The target is a phosphotyrosine protein phosphatase I domain-containing protein from Mycobacteriaceae.

Target sequence: MHVLFVCTGNICRSPIAERLAVLFAERLQVPEFTASSAGTRALVGYPIHPDSVRVIESLGGDASDFSARRLSAKIASGADLILTMTREHCDVVLEKVPRQLSRTYTLAQAARLAAEFAPANITDLAALRPRVATDKRWDISDPIGQSPEFFTDVGGRIADLLPPIVELCRRSVS

Starting minibinder, 78 residues: SKSLEEIENFFFDLAYFIAQRMEETEDQEELLEYLKPLYEEIKREGKLKLTQEEMKEKFLEKLKDDPELQEFVRKFFQ

This is the structural model for those sequences.
Amino acid sequence: MHVLFVCTGNICRSPIAERLAVLFAERLQVPEFTASSAGTRALVGYPIHPDSVRVIESLGGDASDFSARRLSAKIASGADLILTMTREHCDVVLEKVPRQLSRTYTLAQAARLAAEFAPANITDLAALRPRVATDKRWDISDPIGQSPEFFTDVGGRIADLLPPIVELCRRSVS
Amino acid sequence: SKSLEEIENFFFDLAYFIAQRMEETEDQEELLEYLKPLYEEIKREGKLKLTQEEMKEKFLEKLKDDPELQEFVRKFFQ
């Protein structure tokens, strides 16, 4: 099971999601779970933003050994599930890899589908997609240039959305 | 003057806005590659060789074609 998280720079939001997903999957003992992230306009080769490092570590995650990378068709094609921070990121993924339509969701949409309908497998999400419309109010705000407290709020929102998704991943391989 | 922590965060903020605002060209790539060693110097050595005034002057020169990013630099180093 490989989950790809996507944001713009690949230094603030998607690294938090990647590293917390790994942490939560480890705690739930999801076998062979991996996560990665990429950016639609990435700061290639950069480490995680210092305020995002603080957020990851405060929640028990590991922020080390990270290098930002640009979203590509190859990267997107290798994922079983693609979770984007915003609806616009989702559009960019689908421009690059239309074949991944059934595997691509905003983080908020995927979390709502997983929590509300409790599907047995990640492959069931596509049939459920019409049941939950996307809403820009659910998009994960970009914390760049904002206070440390804003980064904490964004990280907390990501952390709240991940558990039903990771549980779904656990069910999908059980 | 700014602390090293504030300067480090500023490098990431500036790099992000460069990546978001500029076309993905060799000019954008050069600016992003200029900033990365400065961040690495802070992490490796706990200091920078450049003074804050020297940094301001260099960033304004490199951003001469982008008045909005120049203003972002000026506001940080006020």
């Amino acid at each position: 099971m490989h989950v790809l998280f996507v944001c713009t720079g690949n230094i603030c939001r998607s690294p938090i999601a990647e590293r917390l997903a790994v942490l939560f999957a480890e705690r739930l003992q999801v076998p062979e779970f991996t996560a990665s992230s990429a950016g639609t306009r990435a700061l290639v080769g950069y480490p995680i933003h210092p305020d995002s490092v603080r957020v990851i570590e405060s929640l028990g995650g590991d922020a080390s050994d990270f290098s930002a990378r640009r979203l590509s068709a190859k990267i997107a094609s290798g994922a079983d599930l693609i979770l984007t921070m915003t609806r616009e990121h989702c559009d960019v993924v689908l421009e690059k890899v239309p074949r991944q339509l059934s595997r691509t969701y905003t983080l908020a949409q995927a979390a709502r589908l997983a929590a509300e309908f409790a599907p047995a497998n990640i492959t069931d999400l596509a049939a459920l997609r019409p049941r939950v419309a996307t809403d820009k109010r659910w998009d994960i705000s970009d914390p760049i240039g904002q206070s440390p407290e804003f980064f904490t709020d964004v990280g907390g929102r990501i952390a709240d959305l991940l558990p039903p998704i990771v549980e779904l991943c656990r069910r999908s391989v059980s | 003057s700014k602390s090293l922590e504030e300067i480090e965060n500023f490098f990431f903020d500036l790099a992000y806005f460069i990546a978001q605002r500029m076309e993905e060209t060799e000019d954008q790539e050069e600016l992003l590659e200029y900033l990365k060693p400065l961040y690495e110097e802070i992490k490796r050595e706990g200091k920078l060789k450049l003074t804050q005034e020297e940094m301001k002057e260099k960033f304004l020169e490199k951003l001469k074609d982008d008045p909005e990013l120049q203003e972002f630099v000026r506001k940080f180093f006020q």

Nothing here is measured in a lab: the structures are computed, and every effect is judged from the predicted interface.

## Mutant 1: Asn9Ser

Asn9, in the binder's first helix, only grazes the target's His49, Pro50 and Asp51. Asn9Ser likely favors complex formation by a wide margin, and this mutant replaces the starting design as the reference. Ser9 hydrogen bonds to Asp51, suggesting that a short hydroxyl side chain suits this carboxylate well enough to outweigh some contacts lost elsewhere.

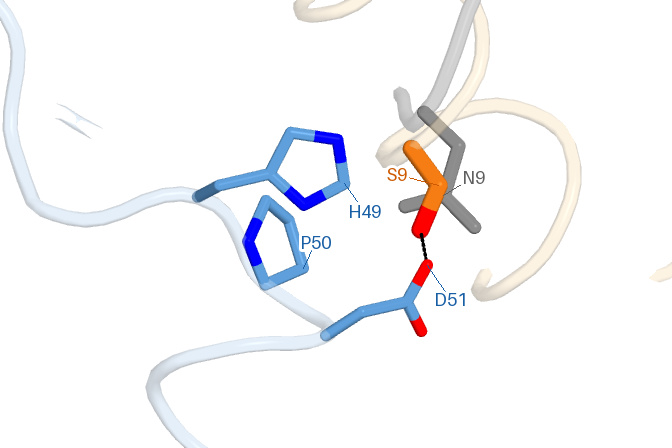
Asn9Ser, with the old side chain in gray, the new one in orange, and target residues His49, Pro50 and Asp51 in blue. The close-ups each come from a single predicted structure, whose polar contacts are dashed; a bond that most other predictions lack is treated as absent in the text.

## Mutant 2: Tyr16Leu

The binder's Tyr16, also in helix 1, lies against target Thr8, Gly9 and Ile144 and hydrogen bonds to Asp142. Tyr16Leu is predicted to make the design bind far worse, so tyrosine stays. Leucine touches target Ile11, Leu43 and Ile144 but misses Thr8, Gly9 and Asp142. A branched aliphatic group probably cannot fill the space between these loops as a flat ring does.

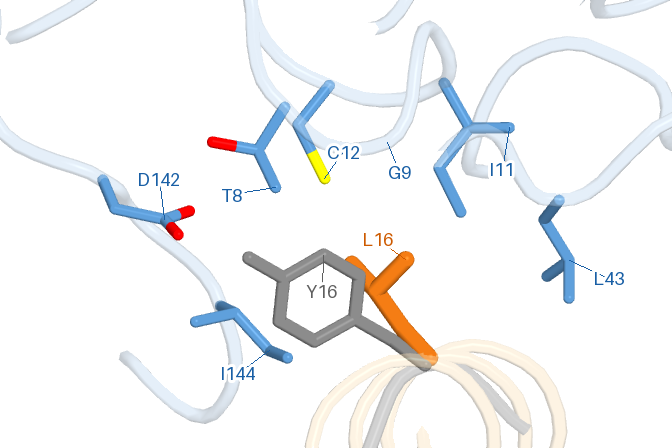
Tyr16Leu among target residues including Thr8, Gly9, Ile11, Leu43, Asp142 and Ile144.

## Mutant 3: Leu32Ile

Leu32, in the binder's second helix, rests on target Leu43. In the Leu32Ile mutant, the modelled interaction is strengthened, making it the new reference. Ile32 sits against target Tyr46 and forms a backbone hydrogen bond to it, while binder Lys36 picks up contacts with target Gly45 and Tyr46. Moving the side-chain branch may seat helix 2 better on this loop, although binder Glu24 loses its salt bridge to target Arg70.

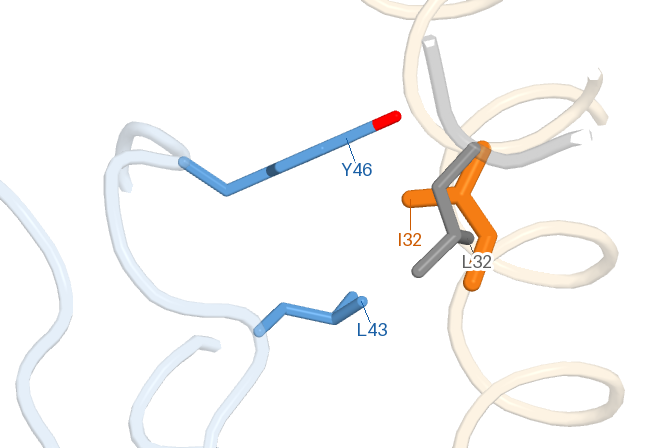
Leu32Ile beside target Leu43 and Tyr46.

## Mutant 4: Met22Glu

Met22, in the binder loop after helix 1, makes only glancing contact with target Arg41. One would expect Met22Glu to bind more tightly than the reference, and it is carried forward. Glutamate hardly reaches Arg41 either, so direct contacts do not explain the gain. A negative charge near the arginine could help, though no salt bridge appears.

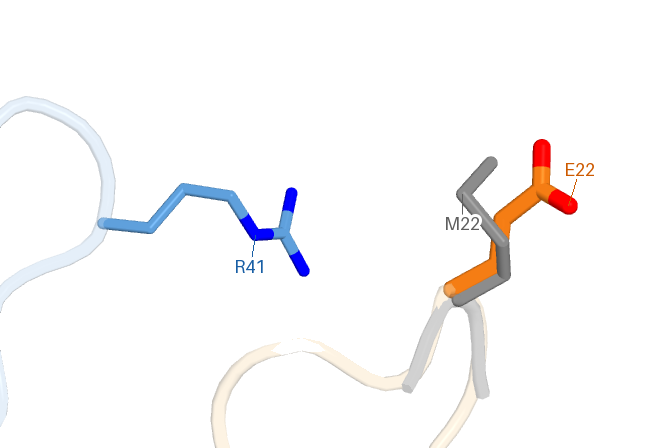
Met22Glu near target Arg41.

## Mutant 5: Ala19Asn

Ala19, late in the binder's first helix, has a backbone hydrogen bond to target Arg41. Ala19Asn likely favors complex formation, and it joins the reference. Asparagine keeps that bond, adds hydrogen bonds to the backbone of target Arg41 and Ala42, and leans on Leu43. Its amide plausibly satisfies polar groups on this loop that a methyl cannot.

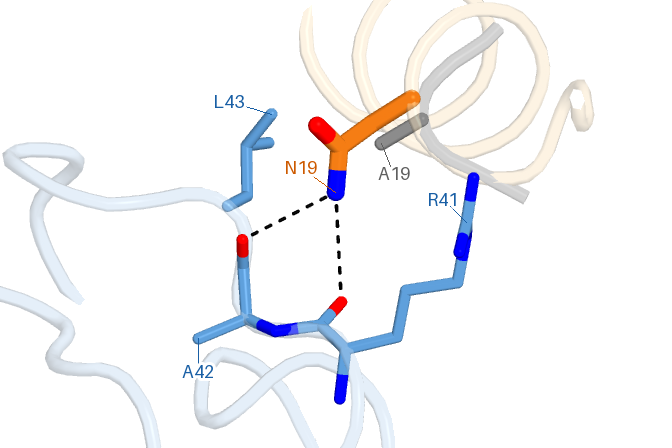
Ala19Asn with target Arg41, Ala42 and Leu43.

## Mutant 6: Arg21Glu

The binder's loop residue Arg21 meets target Arg41 through a backbone hydrogen bond. With Arg21Glu, the design is predicted to bind about as well as before, and the mutation is not kept. The bond persists, and binder Gln20 gains a backbone bond to the same arginine. The sign of the charge here seems to matter little.

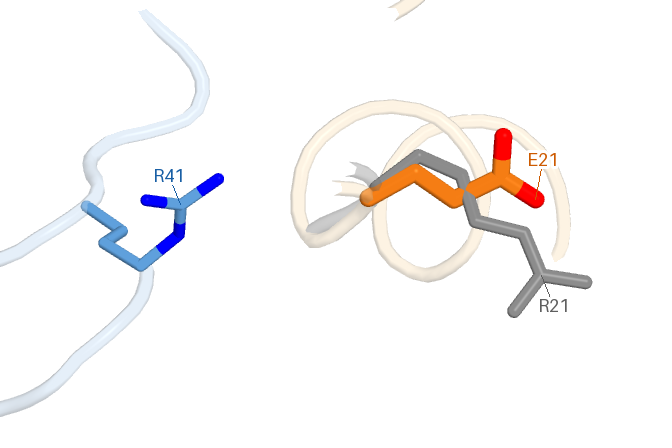
Arg21Glu next to target Arg41.

## Mutant 7: Glu8Gln

Glu8, early in the binder's first helix, just brushes target Pro50. In the Glu8Gln mutant, the computed interaction is preserved, and the reference is unchanged. Glutamine settles more closely against Pro50, but that extra contact apparently adds little.

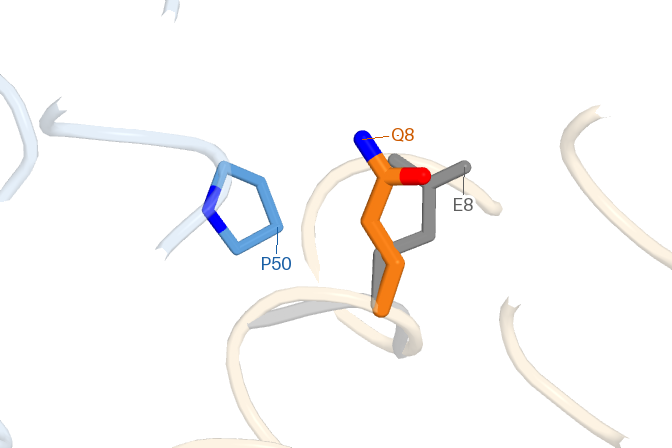
Glu8Gln beside target Pro50.

## Mutant 8: Tyr16Lys

In the current reference, binder Tyr16 contacts target Thr8, Gly9, Ile11 and Ile144 and hydrogen bonds to Asp142. One would expect Tyr16Lys to bind far more weakly, and it is dropped. Lysine reaches only target Ile144 and Gly145, and the binder shifts, losing its hydrogen bonds to target Asp51 and His49. A flexible, charged chain is probably a poor substitute for a ring that helps position the helix.

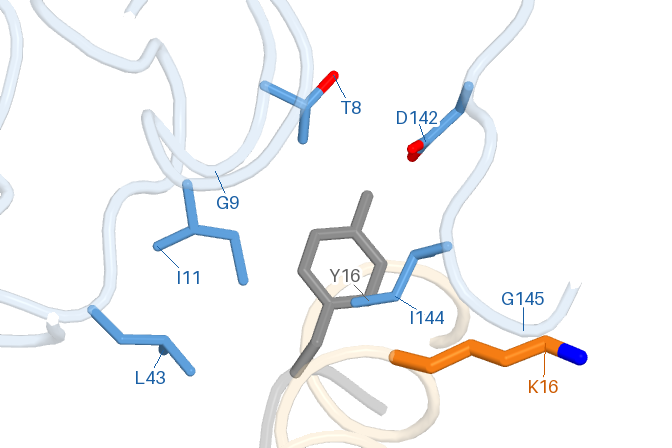
Tyr16Lys among target residues including Thr8, Gly9, Ile11, Asp142, Ile144 and Gly145.

## Mutant 9: Arg21Tyr

This mutation puts a ring in place of binder Arg21, the loop residue with a backbone hydrogen bond to target Arg41. Arg21Tyr likely disfavors complex formation strongly, so arginine remains. The bond survives and binder Gln20 gains a backbone bond to Arg41, just as with glutamate. These contacts therefore do not account for the large drop.

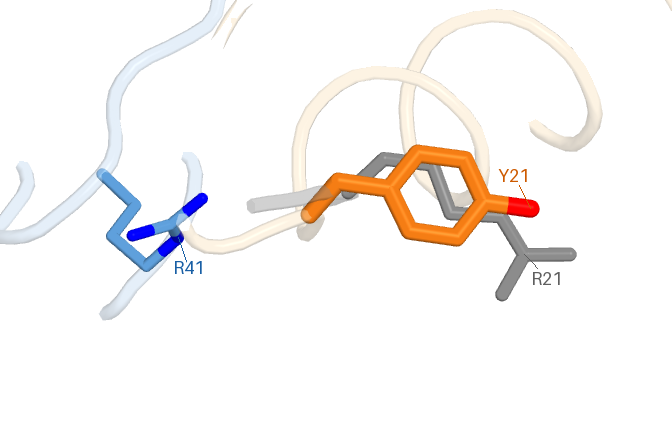
Arg21Tyr next to target Arg41.

## Mutant 10: Asn19Trp

Binder Asn19 hydrogen bonds to the backbone of target Arg41 and Ala42 and touches Leu43. Asn19Trp is predicted to make the design bind worse and is set aside. Tryptophan retains these contacts and also lies against Arg41, which gains a salt bridge to binder Glu24. The contacts leave the decline unexplained, though the bulky indole may fit the loop less comfortably than a small amide.

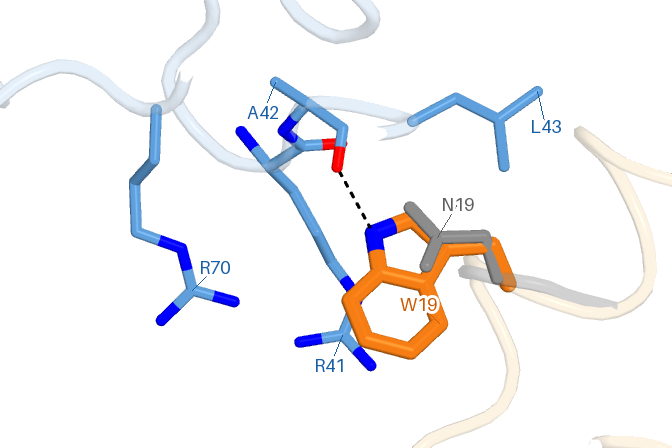
Asn19Trp with target Arg41, Ala42, Leu43 and Arg70.

## Mutant 11: Tyr16Phe

This mutation removes the hydroxyl that links binder Tyr16 to target Asp142, leaving the ring that meets Thr8, Gly9, Ile11 and Ile144. In the Tyr16Phe mutant, the predicted interaction is preserved, and the reference keeps tyrosine. Phenylalanine makes the same ring contacts without the hydrogen bond. Taken with leucine and lysine, this points to aromatic packing as the main job of position 16.

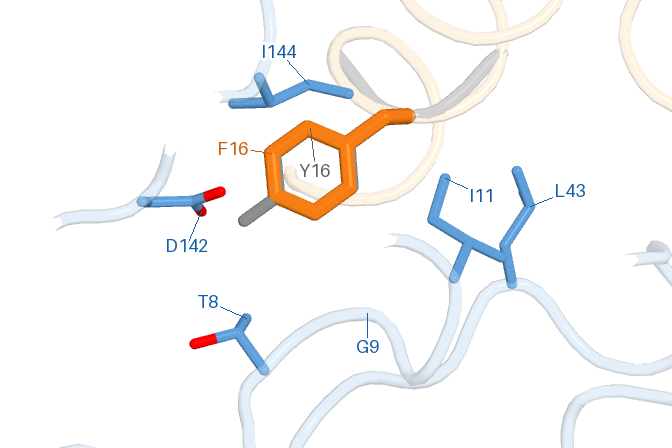
Tyr16Phe among target Thr8, Gly9, Ile11, Leu43, Asp142 and Ile144.

## Mutant 12: Gln20Asn

Gln20, at the end of the binder's first helix, lies along target Arg41 and hydrogen bonds to its backbone. One would expect Gln20Asn to bind more weakly than the reference, so glutamine stays. Asn20 makes only a bond through its own backbone to Arg41. Being one methylene shorter, its side chain probably lacks the necessary reach.

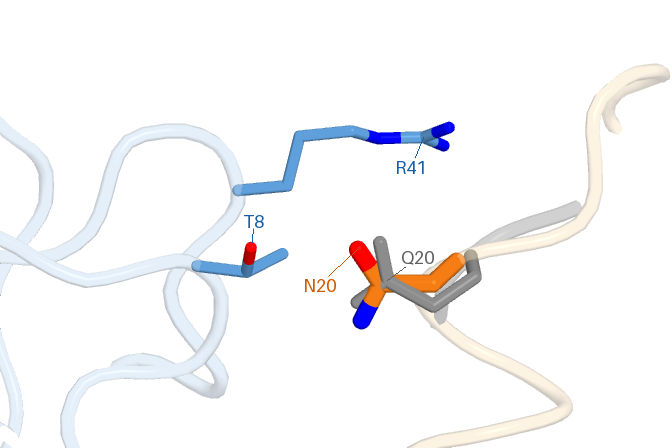
Gln20Asn with target Thr8 and Arg41.

## Mutant 13: Asp13Lys

Asp13, midway along the binder's first helix, hydrogen bonds to target His49 and touches Gly145. Asp13Lys likely disfavors complex formation and is not retained. Lysine keeps the Gly145 contact but loses the His49 bond, and the bond from binder Ser9 to target Asp51 also disappears. The histidine seems to prefer a short hydrogen-bond acceptor to a long, positively charged donor.

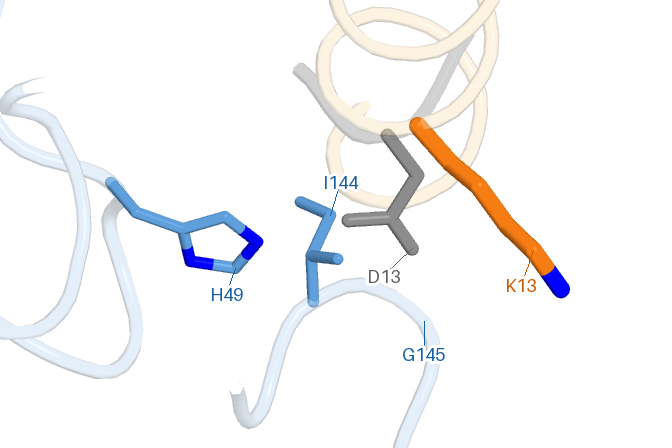
Asp13Lys with target His49, Ile144 and Gly145.

## Mutant 14: Ala15Val

Ala15, in the binder's first helix, nestles against target Leu43 and Tyr46. Ala15Val is predicted to make the design bind worse, leaving the reference as it is. Valine touches the same pair, but hydrogen bonds are lost between binder Asn19 and target Ala42, and between binder Ile32 and target Tyr46. The added bulk may hold the binder slightly off this loop.

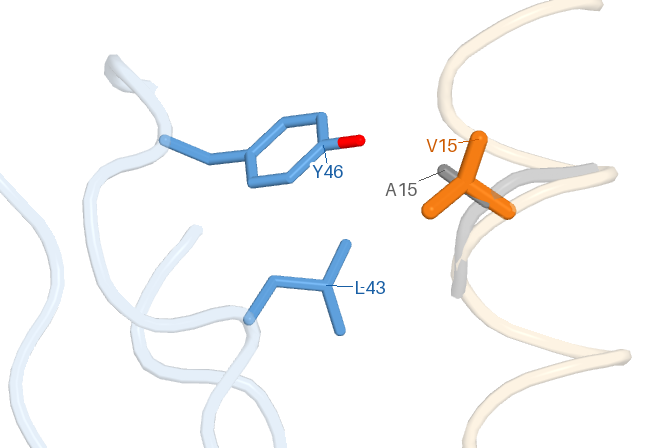
Ala15Val against target Leu43 and Tyr46.

## Mutant 15: Lys36Asp

Lys36, in the binder's second helix, hydrogen bonds to the backbone of target Gly45 and meets Tyr46 through both packing and a backbone hydrogen bond. In the Lys36Asp mutant, the modelled interaction is weakened, so lysine is kept. Aspartate only skims Tyr46, and binder Ile32 and Tyr39 lose their contacts with target Tyr46 and Pro47, respectively. Lysine's length and amino group probably help tie helix 2 to the target.

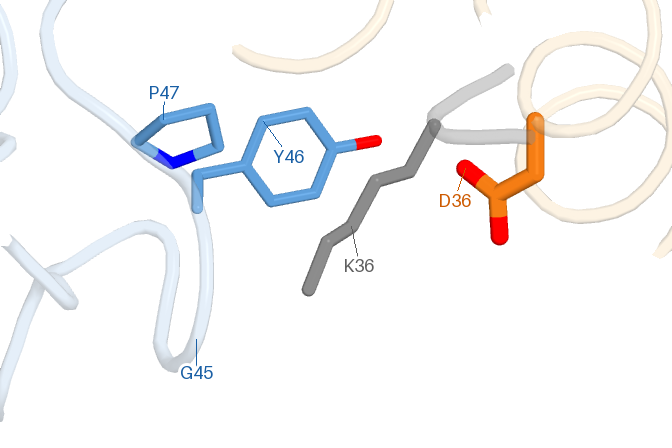
Lys36Asp with target Gly45, Tyr46 and Pro47.

## Mutant 16: Ala15Tyr

Here an aromatic side chain replaces the methyl of binder Ala15, which rests on target Leu43 and Tyr46. One would expect Ala15Tyr to bind far more weakly than the reference, and it is discarded. Tyrosine touches only Tyr46, which loses its packing with binder Phe12 and its hydrogen bond with binder Ile32. The ring likely crowds its neighbors out of position.

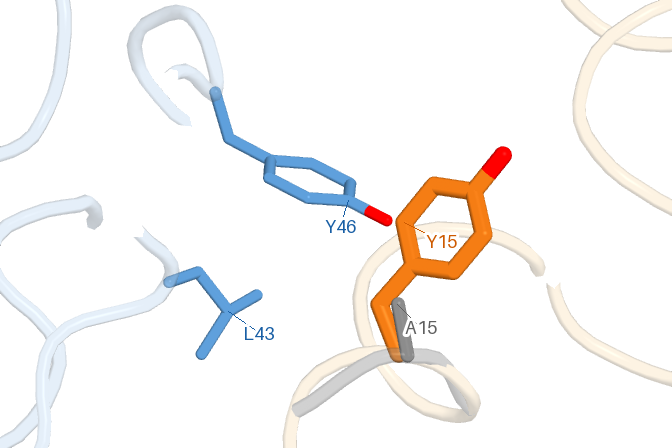
Ala15Tyr beside target Leu43 and Tyr46.

## Mutant 17: Ala15Leu

This mutation places a longer aliphatic chain where binder Ala15 meets target Leu43 and Tyr46. Ala15Leu likely disfavors complex formation, so alanine stays. Leucine keeps both contacts, but binder Ile32 lets go of target Tyr46, and binder Lys36 loses its bond to target Gly45. As with valine and tyrosine, too little room is the probable cause.

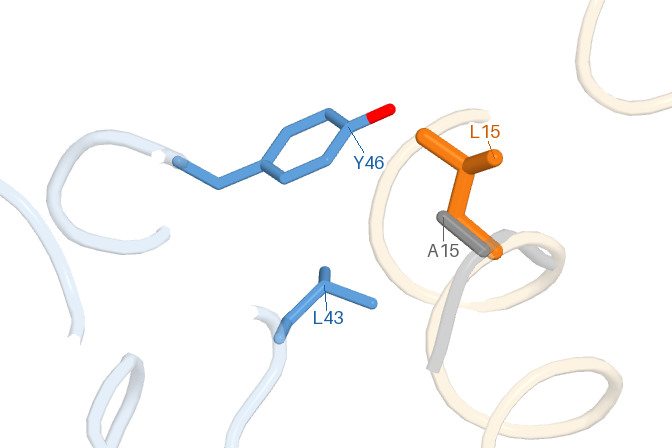
Ala15Leu with target Leu43 and Tyr46.

## The best design and what the target wants

The best design is mutant 5, which combines Asn9Ser, Ala19Asn, Met22Glu and Leu32Ile. It ranks far above the start, and its interface is predicted with confidence.

Final sequence: SKSLEEIESFFFDLAYFINQREEETEDQEELIEYLKPLYEEIKREGKLKLTQEEMKEKFLEKLKDDPELQEFVRKFFQ

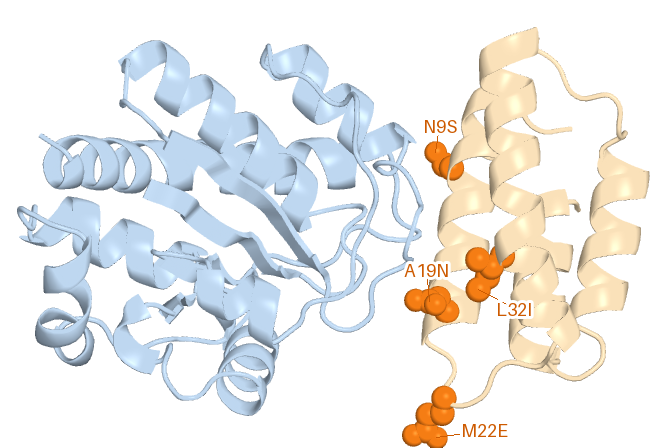
The whole final complex, with the target in pale blue, the binder in pale orange, and side chains that differ from the start as orange spheres.

The predictions favor a binder whose first helix fits closely against the target's loops. That means an aromatic ring at position 16, either tyrosine or phenylalanine, against target Thr8, Gly9, Ile11 and Ile144, and a small alanine at 15 against Leu43 and Tyr46. Binder Phe12, Phe17 and Tyr39 add packing in the model, but no mutant tests them.

Around this core, the predictions favor polar side chains of matching length: binder Ser9 for target Asp51, Asp13 for target His49, and Asn19 and Gln20 for the target backbone around Arg41. Glutamate is preferred to methionine at binder position 22. On helix 2, Ile32 and Lys36 are favored against the target loop carrying Gly45 and Tyr46.

The changes predicted to weaken binding, and so best avoided, are leucine or lysine at 16, larger residues at 15, tyrosine at 21, tryptophan at 19, a shorter amide at 20, and charge reversal at 13 or 36.